# Substitutions in a nanobody designed against the 14 kDa zinc-binding protein

The starting design was a 123-residue nanobody modelled against the eukaryotic 14 kDa zinc-binding protein. All three of its binding loops, CDR1, CDR2 and CDR3, gathered around one strand of the target and the loops and helices nearby.

Target sequence: MSSEKEAALRRLDDSPTIFDKIIKKEIPSTVVYEDEKVLAFRDINPQAPTHILIIPKVKDGLTGLAKAEERHIEILGYLLYVAKVVAKQEGLEDGYRVVINDGPSGCQSVYHIHVHLLGGRQMNWPPG

Starting nanobody: DVQLVESGGGLVQPGGSLRLSCAASGFDSSIYAMSWFRQAPGKEREFIGAINWKTGRTYYADSEKGRFTISRDNSKNTLYLQMNSLRPEDTAVYYCAAGKVAIGTRPEFYDYWGQGTLVTVSS

Predicted complex (target, then binder):
């Protein structure tokens, strides 16, 4: 069945990454937010005074934004909502930048979708 | 309703150990997390760490140096904070908190608070 074939392909896309180790607490991280769906933690190589990664705890084939399907609309919207919540927690009232890198040209290095929250300084325009 | 009562505070010498307890009543399946905060004189409440109440998984403030351990006893709805190698700068009122939705490092993530227990570390 094509449904079973699609499920099998999603499982292949769910290969472990370093983020799975962070979710399982197999390596250290500084978690700043967690709920049933999402984990947010500080980037160990920060590019701004506030640099936080926000990830779904269940990848569900979302190795990157390009892999999103309609079933992912809710979690994608929720990741952005959590970015807003964490930004307030971090005191970023003057503004911040939210980034999703996708693919090699987008400089994606971990293929588990993640939202970068960057703040605590003036952000440059244009990006990149 | 959820009520949290801290106990186990007191005077302790530097290098000593102390275990704080937080007895919870009125808990149901809606509680996601419990947490410890502390407030030293003249300072804001400081996040120490939290435990996911459903999984038992613990998280600690980045500044925590491994001297404190959070644990729980689900059969008694009790949260613990084991504090070792205590220093005078650990002197503070220690608060237990519980939240229904999330773990975060700021007090506004927690819906219920105890009255606090004083820990004084002094010679």
């Amino acid at each position: 069945m094509s449904s079973e074939k699609e499920a099998a392909l999603r499982r292949l896309d769910d290969s472990p990454t370093i983020f799975d180790k962070i979710i399982k607490k197999e390596i250290p991280s500084t978690v700043v937010y967690e709920d049933e769906k999402v984990l947010a933690f500080r980037d160990i190589n920060p590019q701004a005074p506030t640099h936080i990664l926000i990830i779904p705890k269940v990848k569900d084939g979302l190795t990157g934004l390009a892999k999103a399907e309609e079933r992912h609309i809710e979690i994608l919207g929720y990741l952005l909502y959590v970015a807003k919540v964490v930004a307030k927690q971090e005191g970023l009232e003057d503004g911040y930048r939210v980034v999703i890198n996708d693919g090699p040209s987008g400089c994606q290095s971990v293929y588990h979708i993640h939202v970068h929250l960057l703040g605590g300084r003036q952000m440059n325009w244009p990006p990149g | 309703d959820v009520q949290l009562v801290e106990s186990g505070g007191g005077l302790v010498q530097p290098g000593g150990s102390l275990r704080l307890s937080c007895a919870a009543s009125g808990f149901d399946s809606s509680i996601y997390a419990m947490s410890w905060f502390r407030q030293a004189p003249g300072k804001e409440r400081e996040f120490i760490g939290a435990i996911n109440w459903k999984t038992g998984r613990t998280y600690y403030a980045d500044s925590e140096k491994g001297r404190f351990t959070i644990s729980r006893d689900n059969s008694k709805n009790t949260l613990y904070l084991q504090m070792n190698s205590l220093r005078p700068e650990d002197t503070a009122v220690y608060y237990c908190a519980a939240g229904k939705v999330a773990i975060g490092t700021r007090p506004e993530f927690y819906d219920y608070w105890g009255q606090g227990t004083l820990v004084t570390v002094s010679s």

Residues are numbered sequentially along each chain, not by an antibody scheme. At the centre of the site was target Glu34, hydrogen-bonded to nanobody Tyr32 and Tyr59 and, backbone to backbone, to Ile103. Nanobody Lys54 formed a salt bridge with target Glu36. On one flank, Arg57 and Thr58 of CDR2 met the region around target Lys25, and framework Asp62 hydrogen-bonded to target Thr30. On the other, CDR3 lay against target Tyr33, Val85 and Gln89.

Each trial made one substitution in the working design, meaning the best variant up to that point. All structures and effects described here came from computation, not from experiment.

## Trial 1: Tyr32Ser

Tyr32Ser, in CDR1, sharply decreased predicted affinity. The tyrosine had lain across target Glu34, Asp35 and Glu36, hydrogen-bonding to Glu34 and the backbone of Asp35. With serine, the nanobody could not be placed reliably on the target. Serine keeps a hydroxyl, but probably has neither the reach nor the surface to replace the ring. Tyr32 stayed.

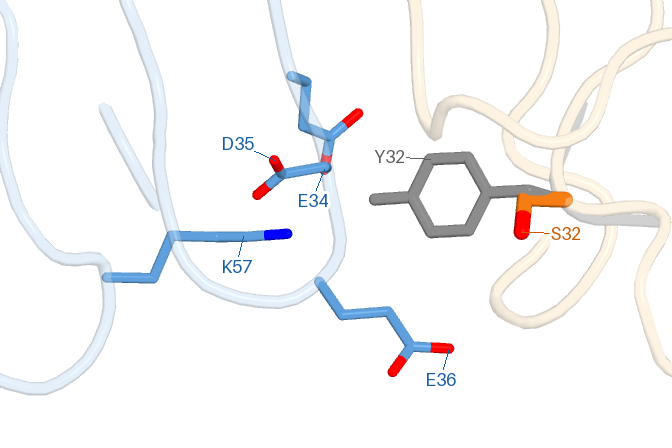
Tyr32Ser laid onto the working design's pose, with the old side chain in gray, the new one in orange, and target Glu34, Asp35, Glu36 and Lys57 in blue. Throughout, dashed lines are the polar contacts of just the one model drawn; only those that persist from model to model count as bonds in the text.

## Trial 2: Gly104Ile

With Gly104Ile in CDR3, predicted affinity was far lower. The glycine had only grazed target Val32 and Gln89, and the variant had no dependable binding pose, so lost contacts explain little. Glycine fits tight spaces and permits backbone angles that a branched residue resists, and either property may have mattered. The substitution was dropped.

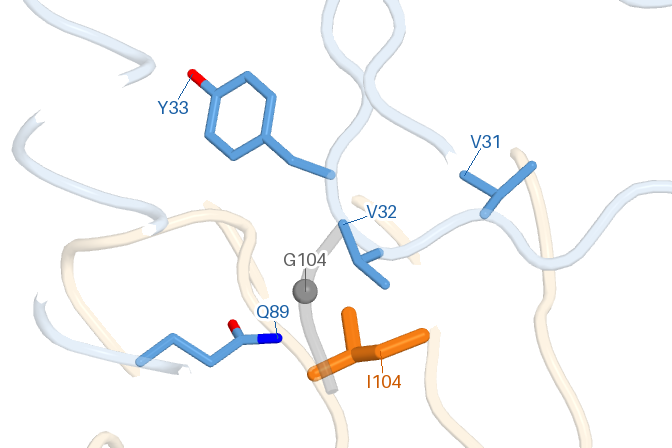
Gly104Ile beside target Val31, Val32, Tyr33 and Gln89.

## Trial 3: Ile103Ala

Ile103Ala, one position earlier in CDR3, caused a large decrease in predicted affinity. The isoleucine had bonded to target Glu34 through its backbone, which alanine could in principle also do, yet the variant's placement was uncertain. The larger side chain may have held the loop in the shape that this bond requires. Isoleucine was retained.

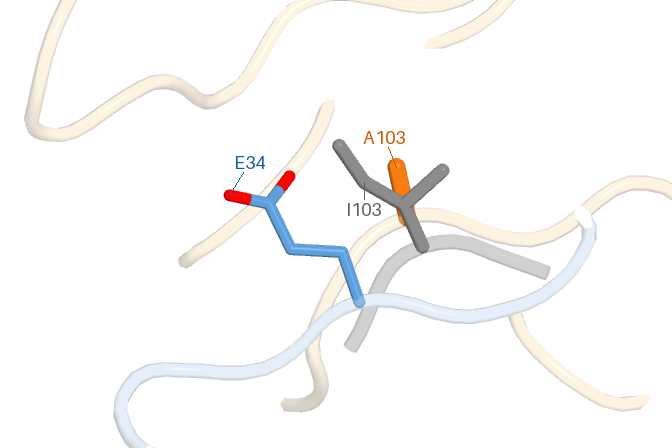
Ile103Ala superimposed on the working design's pose, next to target Glu34.

## Trial 4: Thr105Ser

Predicted affinity decreased steeply with Thr105Ser in CDR3. Threonine had hydrogen-bonded to target Gln89, and although serine also offers a hydroxyl, no convincing complex emerged. The two differ only by a methyl group, which suggests that bulk or conformational restraint counted here alongside hydrogen bonding. The working design was unchanged.

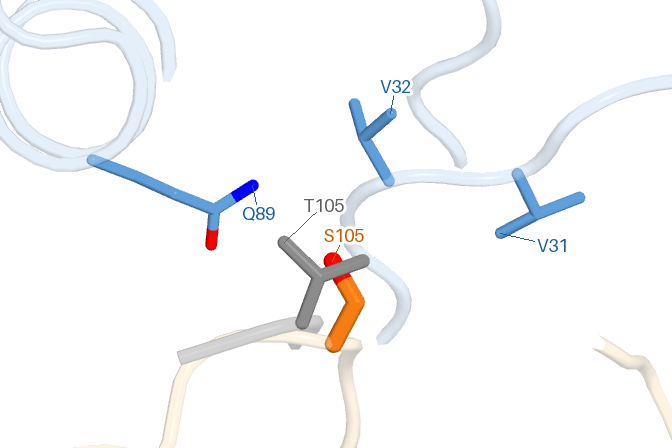
Thr105Ser overlaid on the working design's pose, with target Val31, Val32 and Gln89.

## Trial 5: Asn52Tyr

Asn52Tyr, in CDR2, gave much lower predicted affinity. The asparagine had made only glancing contact with target Glu34, and the tyrosine variant found no clear position. Other nanobody residues already surrounded that glutamate, so an added ring may have crowded them. Asn52 was kept.

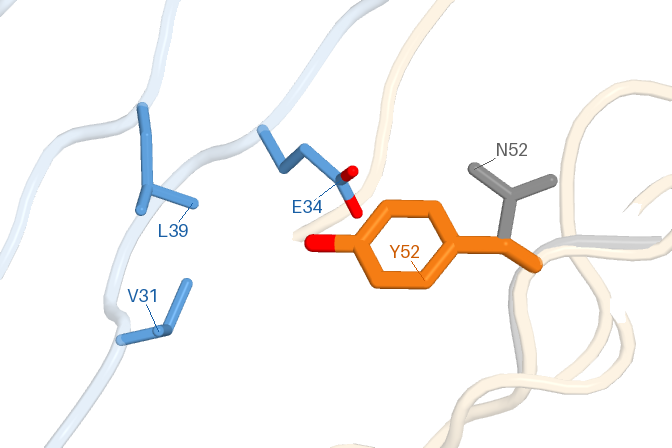
Asn52Tyr placed on the working design's pose, near target Val31, Glu34 and Leu39.

## Trial 6: Gly104Asn

Gly104Asn left predicted affinity far below that of the working design. Where glycine had sat lightly against target Val32 and Gln89, asparagine yielded no trustworthy pose. A polar side chain thus fared like the hydrophobic isoleucine, pointing to space or backbone geometry as the likely constraint. Glycine remained.

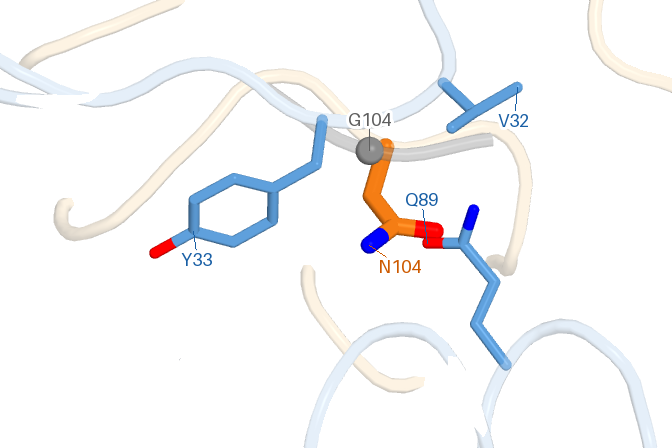
Gly104Asn laid onto the working design's pose, with target Val32, Tyr33 and Gln89.

## Trial 7: Thr105Tyr

Thr105Tyr increased predicted affinity. Threonine had offered just its hydrogen bond to target Gln89. Tyrosine packed against target Val32, Gln89 and Glu90 and hydrogen-bonded to Glu90. It also bonded to Gln89 through its own backbone, and to the backbone of that glutamine.

An aromatic ring can cover a valine and the carbon stems of polar side chains while holding a hydroxyl farther out. Together with the serine result, this suggests that the position rewarded surface and reach. The Tyr105 variant became the working design.

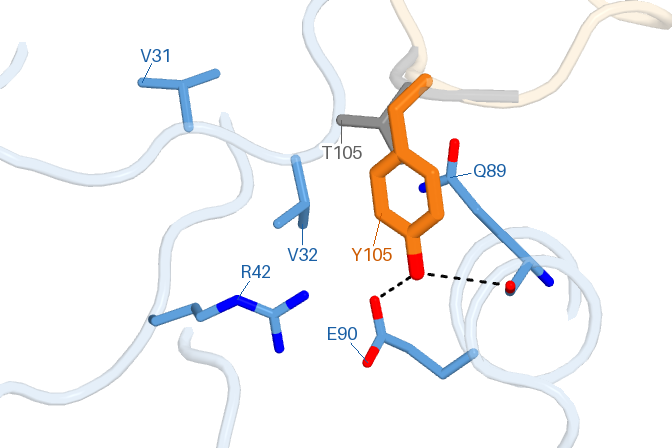
Thr105Tyr among target Val31, Val32, Arg42, Gln89 and Glu90.

## Trial 8: Phe109Tyr

Against the new working design, Phe109Tyr in CDR3 greatly decreased predicted affinity. Phenylalanine had nestled against target Tyr33, Val85 and Gln89, whereas the variant could not be positioned with any certainty. The only addition was a hydroxyl, which may have lacked room or a bonding partner in this largely nonpolar patch. Phe109 stayed.

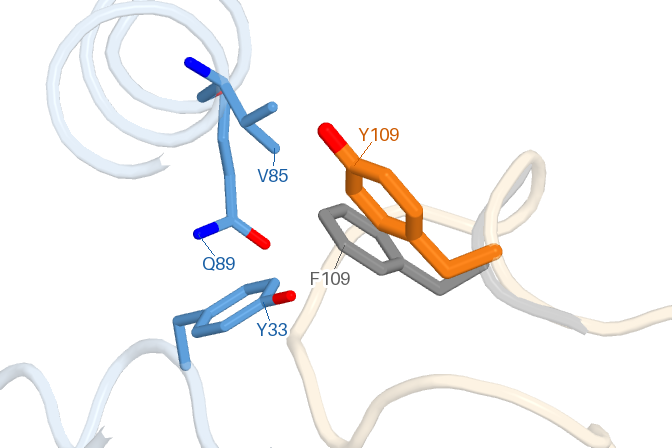
Phe109Tyr superimposed on the working design's pose, against target Tyr33, Val85 and Gln89.

## Trial 9: Asn52Tyr with Tyr105 present

Asn52Tyr, now made alongside Tyr105, again gave far lower predicted affinity. In this background the asparagine had formed a hydrogen bond with target Glu34, and once more the tyrosine variant lacked a reliable pose. The change in CDR3 had apparently made a ring here no easier to accommodate, and the substitution was discarded.

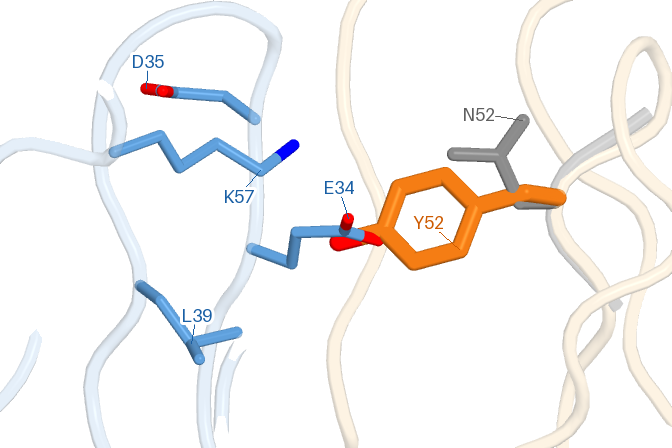
Asn52Tyr overlaid on the working design's pose, with target Glu34, Asp35, Leu39 and Lys57.

## Trial 10: Phe109Trp

Predicted affinity was much lower with Phe109Trp. The phenylalanine's contacts with target Tyr33, Val85 and Gln89 gave way to an ill-defined complex. Tryptophan, like tyrosine, is larger than phenylalanine and carries a polar group, so both results fit a snug site suited to a plain phenyl ring. Phenylalanine was retained.

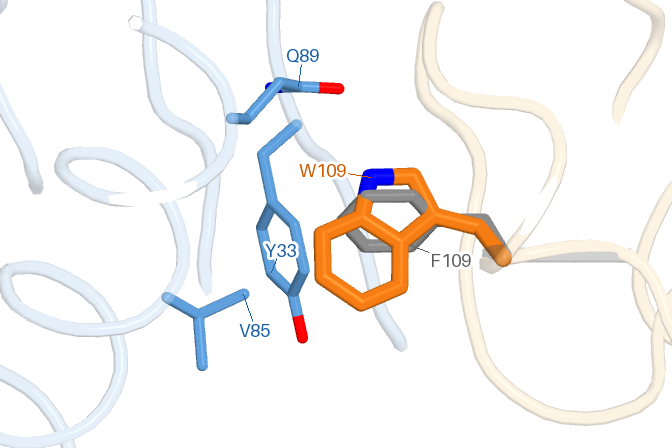
Phe109Trp placed on the working design's pose, beside target Tyr33, Val85 and Gln89.

## Trial 11: Tyr59Arg

Tyr59Arg, in CDR2, brought a large decrease in predicted affinity. Tyrosine had rested on target Val31 and Glu34 and hydrogen-bonded to the latter. Arginine can pair with glutamate, but this variant settled into no clear arrangement. A complementary charge probably could not make up for the ring's packing, and Tyr59 was kept.

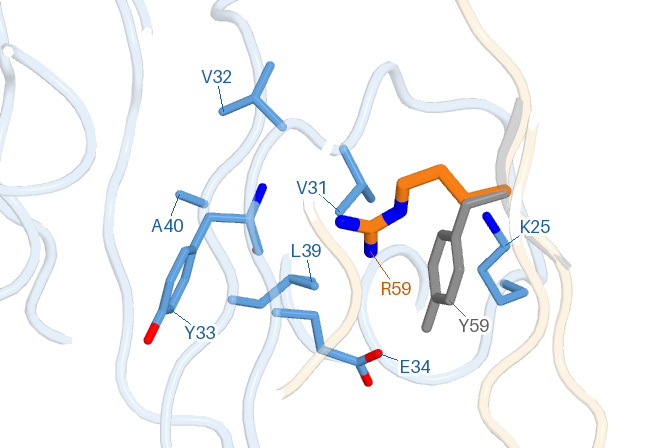
Tyr59Arg laid onto the working design's pose, with target residues including Lys25, Val31 and Glu34.

## Trial 12: Tyr32Pro

With Tyr32Pro, predicted affinity decreased sharply. No credible pose replaced the tyrosine's packing and hydrogen bonding along target Glu34 to Glu36. Proline might also have distorted CDR1, but since serine fared similarly, loss of the long aromatic side chain is the simpler explanation. The working design kept its tyrosine.

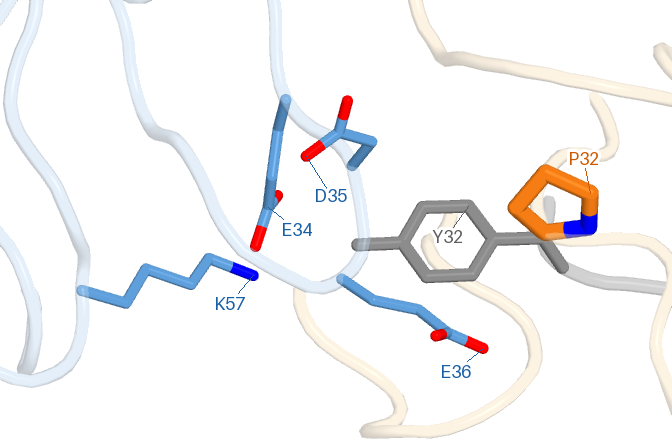
Tyr32Pro near target Glu34, Asp35, Glu36 and Lys57.

## Trial 13: Arg106Tyr

The CDR3 substitution Arg106Tyr made predicted affinity far lower. Arginine had leaned on target Gln89, and the tyrosine variant's position was unresolved. That modest contact does not readily explain so large an effect, although a rigid ring may have fitted poorly where a flexible chain had lain. Arg106 remained.

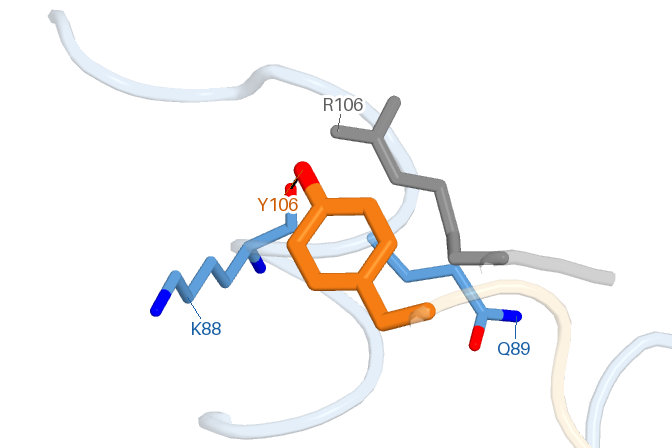
Arg106Tyr beside target Lys88 and Gln89.

## Trial 14: Arg57Tyr

Predicted affinity was higher with Arg57Tyr in CDR2. In the working design, arginine had packed against target Lys24 and Lys25, while tyrosine touched only Lys25. Nanobody Tyr59 gained a hydrogen bond to target Lys25, but nanobody Thr58 lost its backbone bond to that lysine, and nanobody Tyr32 and Asn52 lost their bonds to target Glu34.

These contacts alone do not account for the gain. A plausible reason is that removing a positive charge beside the target's lysines relieved repulsion. Tyr57 joined Tyr105 in the working design.

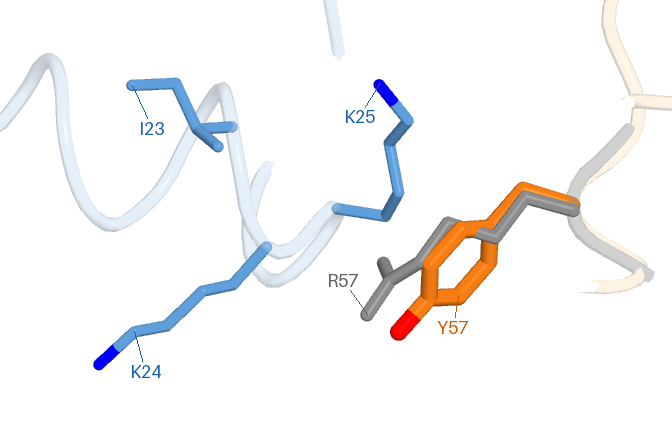
Arg57Tyr next to target Ile23, Lys24 and Lys25.

## Trial 15: Tyr57Met

Tyr57Met increased predicted affinity further. Methionine lay against target Lys24 as well as Lys25, recovering the packing that tyrosine had given up. Nanobody Tyr32 and Asn52 regained their hydrogen bonds to target Glu34, and Tyr32 added one to the backbone of target Glu36. Meanwhile, nanobody Tyr59 lost its bonds to target Lys25 and Glu34.

Methionine is flexible like arginine and neutral like tyrosine, so it may have followed the lysines' carbon chains without an electrostatic penalty. It was carried forward with Tyr105.

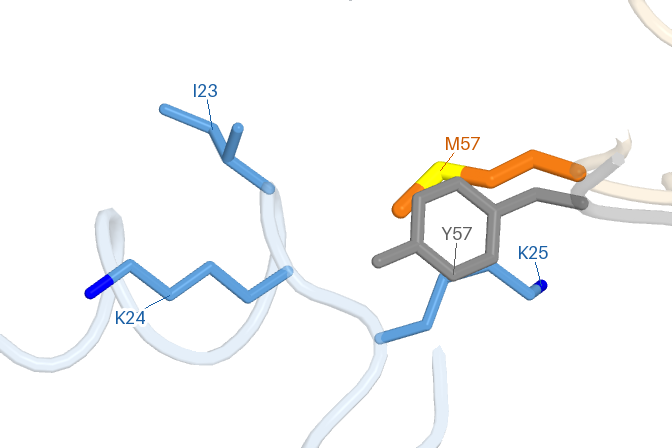
Tyr57Met next to target Ile23, Lys24 and Lys25.

## Trial 16: Asn52Arg

Asn52Arg resulted in much lower predicted affinity. Asparagine had hydrogen-bonded to target Glu34, and despite the acidic surroundings, the arginine variant had no dependable placement. As with tyrosine at this position, the side chain was probably too large for the space. Asn52 stayed.

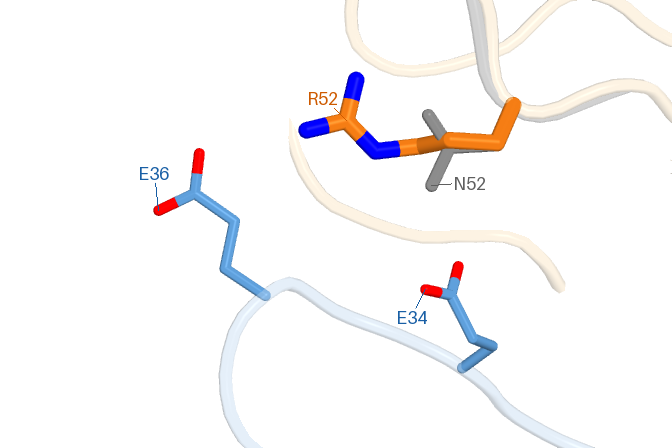
Asn52Arg superimposed on the working design's pose, with target Glu34 and Glu36.

## Trial 17: Val101Thr

Val101Thr, in CDR3, decreased predicted affinity, though less severely than the preceding substitution. Valine had brushed target Asp35, and threonine was similarly marginal against Glu34 and Asp35. The differences lay elsewhere. Nanobody Tyr32 gained a hydrogen bond to target Lys57 and lost its bond to the backbone of target Glu36. Target Glu34 gained a bond from nanobody Tyr59 and lost that from Asn52, while the backbone of nanobody Arg106 no longer bonded to target Gln89.

Threonine resembles valine in shape, so its polarity may have shifted the loops, but the contacts do not single out a cause. Valine was kept.

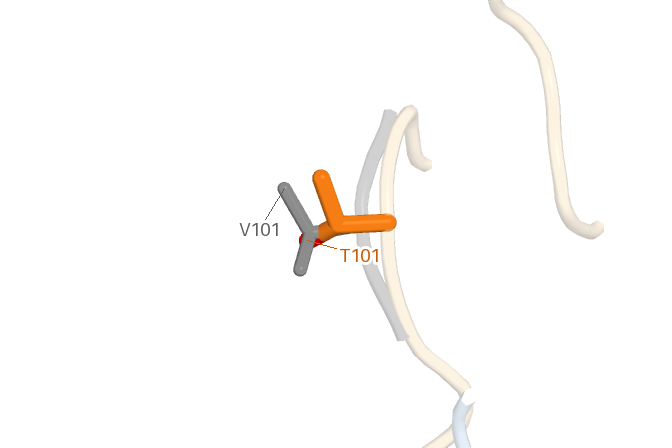
Val101Thr, with no target residue close enough to be drawn.

## The final design: Arg57Met/Thr105Tyr

The best design overall was Arg57Met/Thr105Tyr, from trial 15. Its predicted affinity was far higher than that of the starting nanobody, and its interface was modelled with confidence.

Final nanobody: DVQLVESGGGLVQPGGSLRLSCAASGFDSSIYAMSWFRQAPGKEREFIGAINWKTGMTYYADSEKGRFTISRDNSKNTLYLQMNSLRPEDTAVYYCAAGKVAIGYRPEFYDYWGQGTLVTVSS

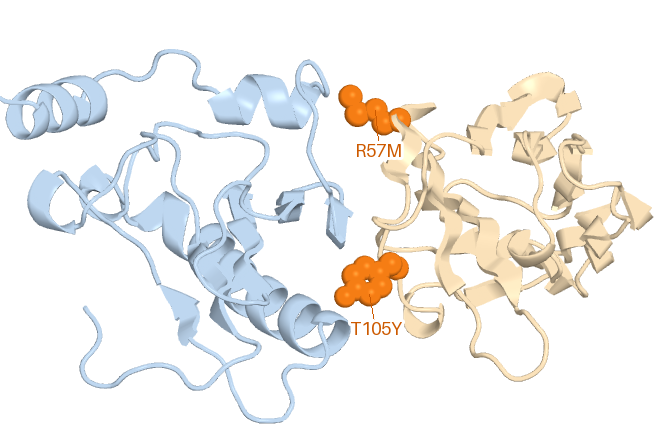
The whole final complex, with the target in pale blue, the nanobody in pale orange and the Arg57Met/Thr105Tyr side chains as orange spheres.

## What this target wants from a binder

The predictions favor a binder that surrounds target Glu34 and its acidic neighbours with well-fitted packing and hydrogen bonds. In this nanobody, that meant tyrosines at positions 32 and 59, a compact asparagine at 52, and isoleucine at 103 pairing its backbone with the target's. Nanobody Lys54 kept its salt bridge to target Glu36, although it was never varied.

Around target Gln89, the predictions favor a CDR3 with tyrosine at 105 to reach target Val32 and Glu90, arginine at 106, and phenylalanine at 109 against target Tyr33 and Val85. Beside target Lys24 and Lys25, they favor an uncharged side chain at nanobody position 57, where flexible methionine was the best of those tried.

The changes to avoid, going by predicted affinity, are shortening the nanobody's side chains at 32, 103 or 105, enlarging those at 52 or 109, and putting tyrosine at 106. Arginine at 52 or 59 was disfavored despite the negative charge nearby. Nanobody Gly104 and, to a lesser degree, Val101 also appear worth preserving, even though they scarcely touched the target.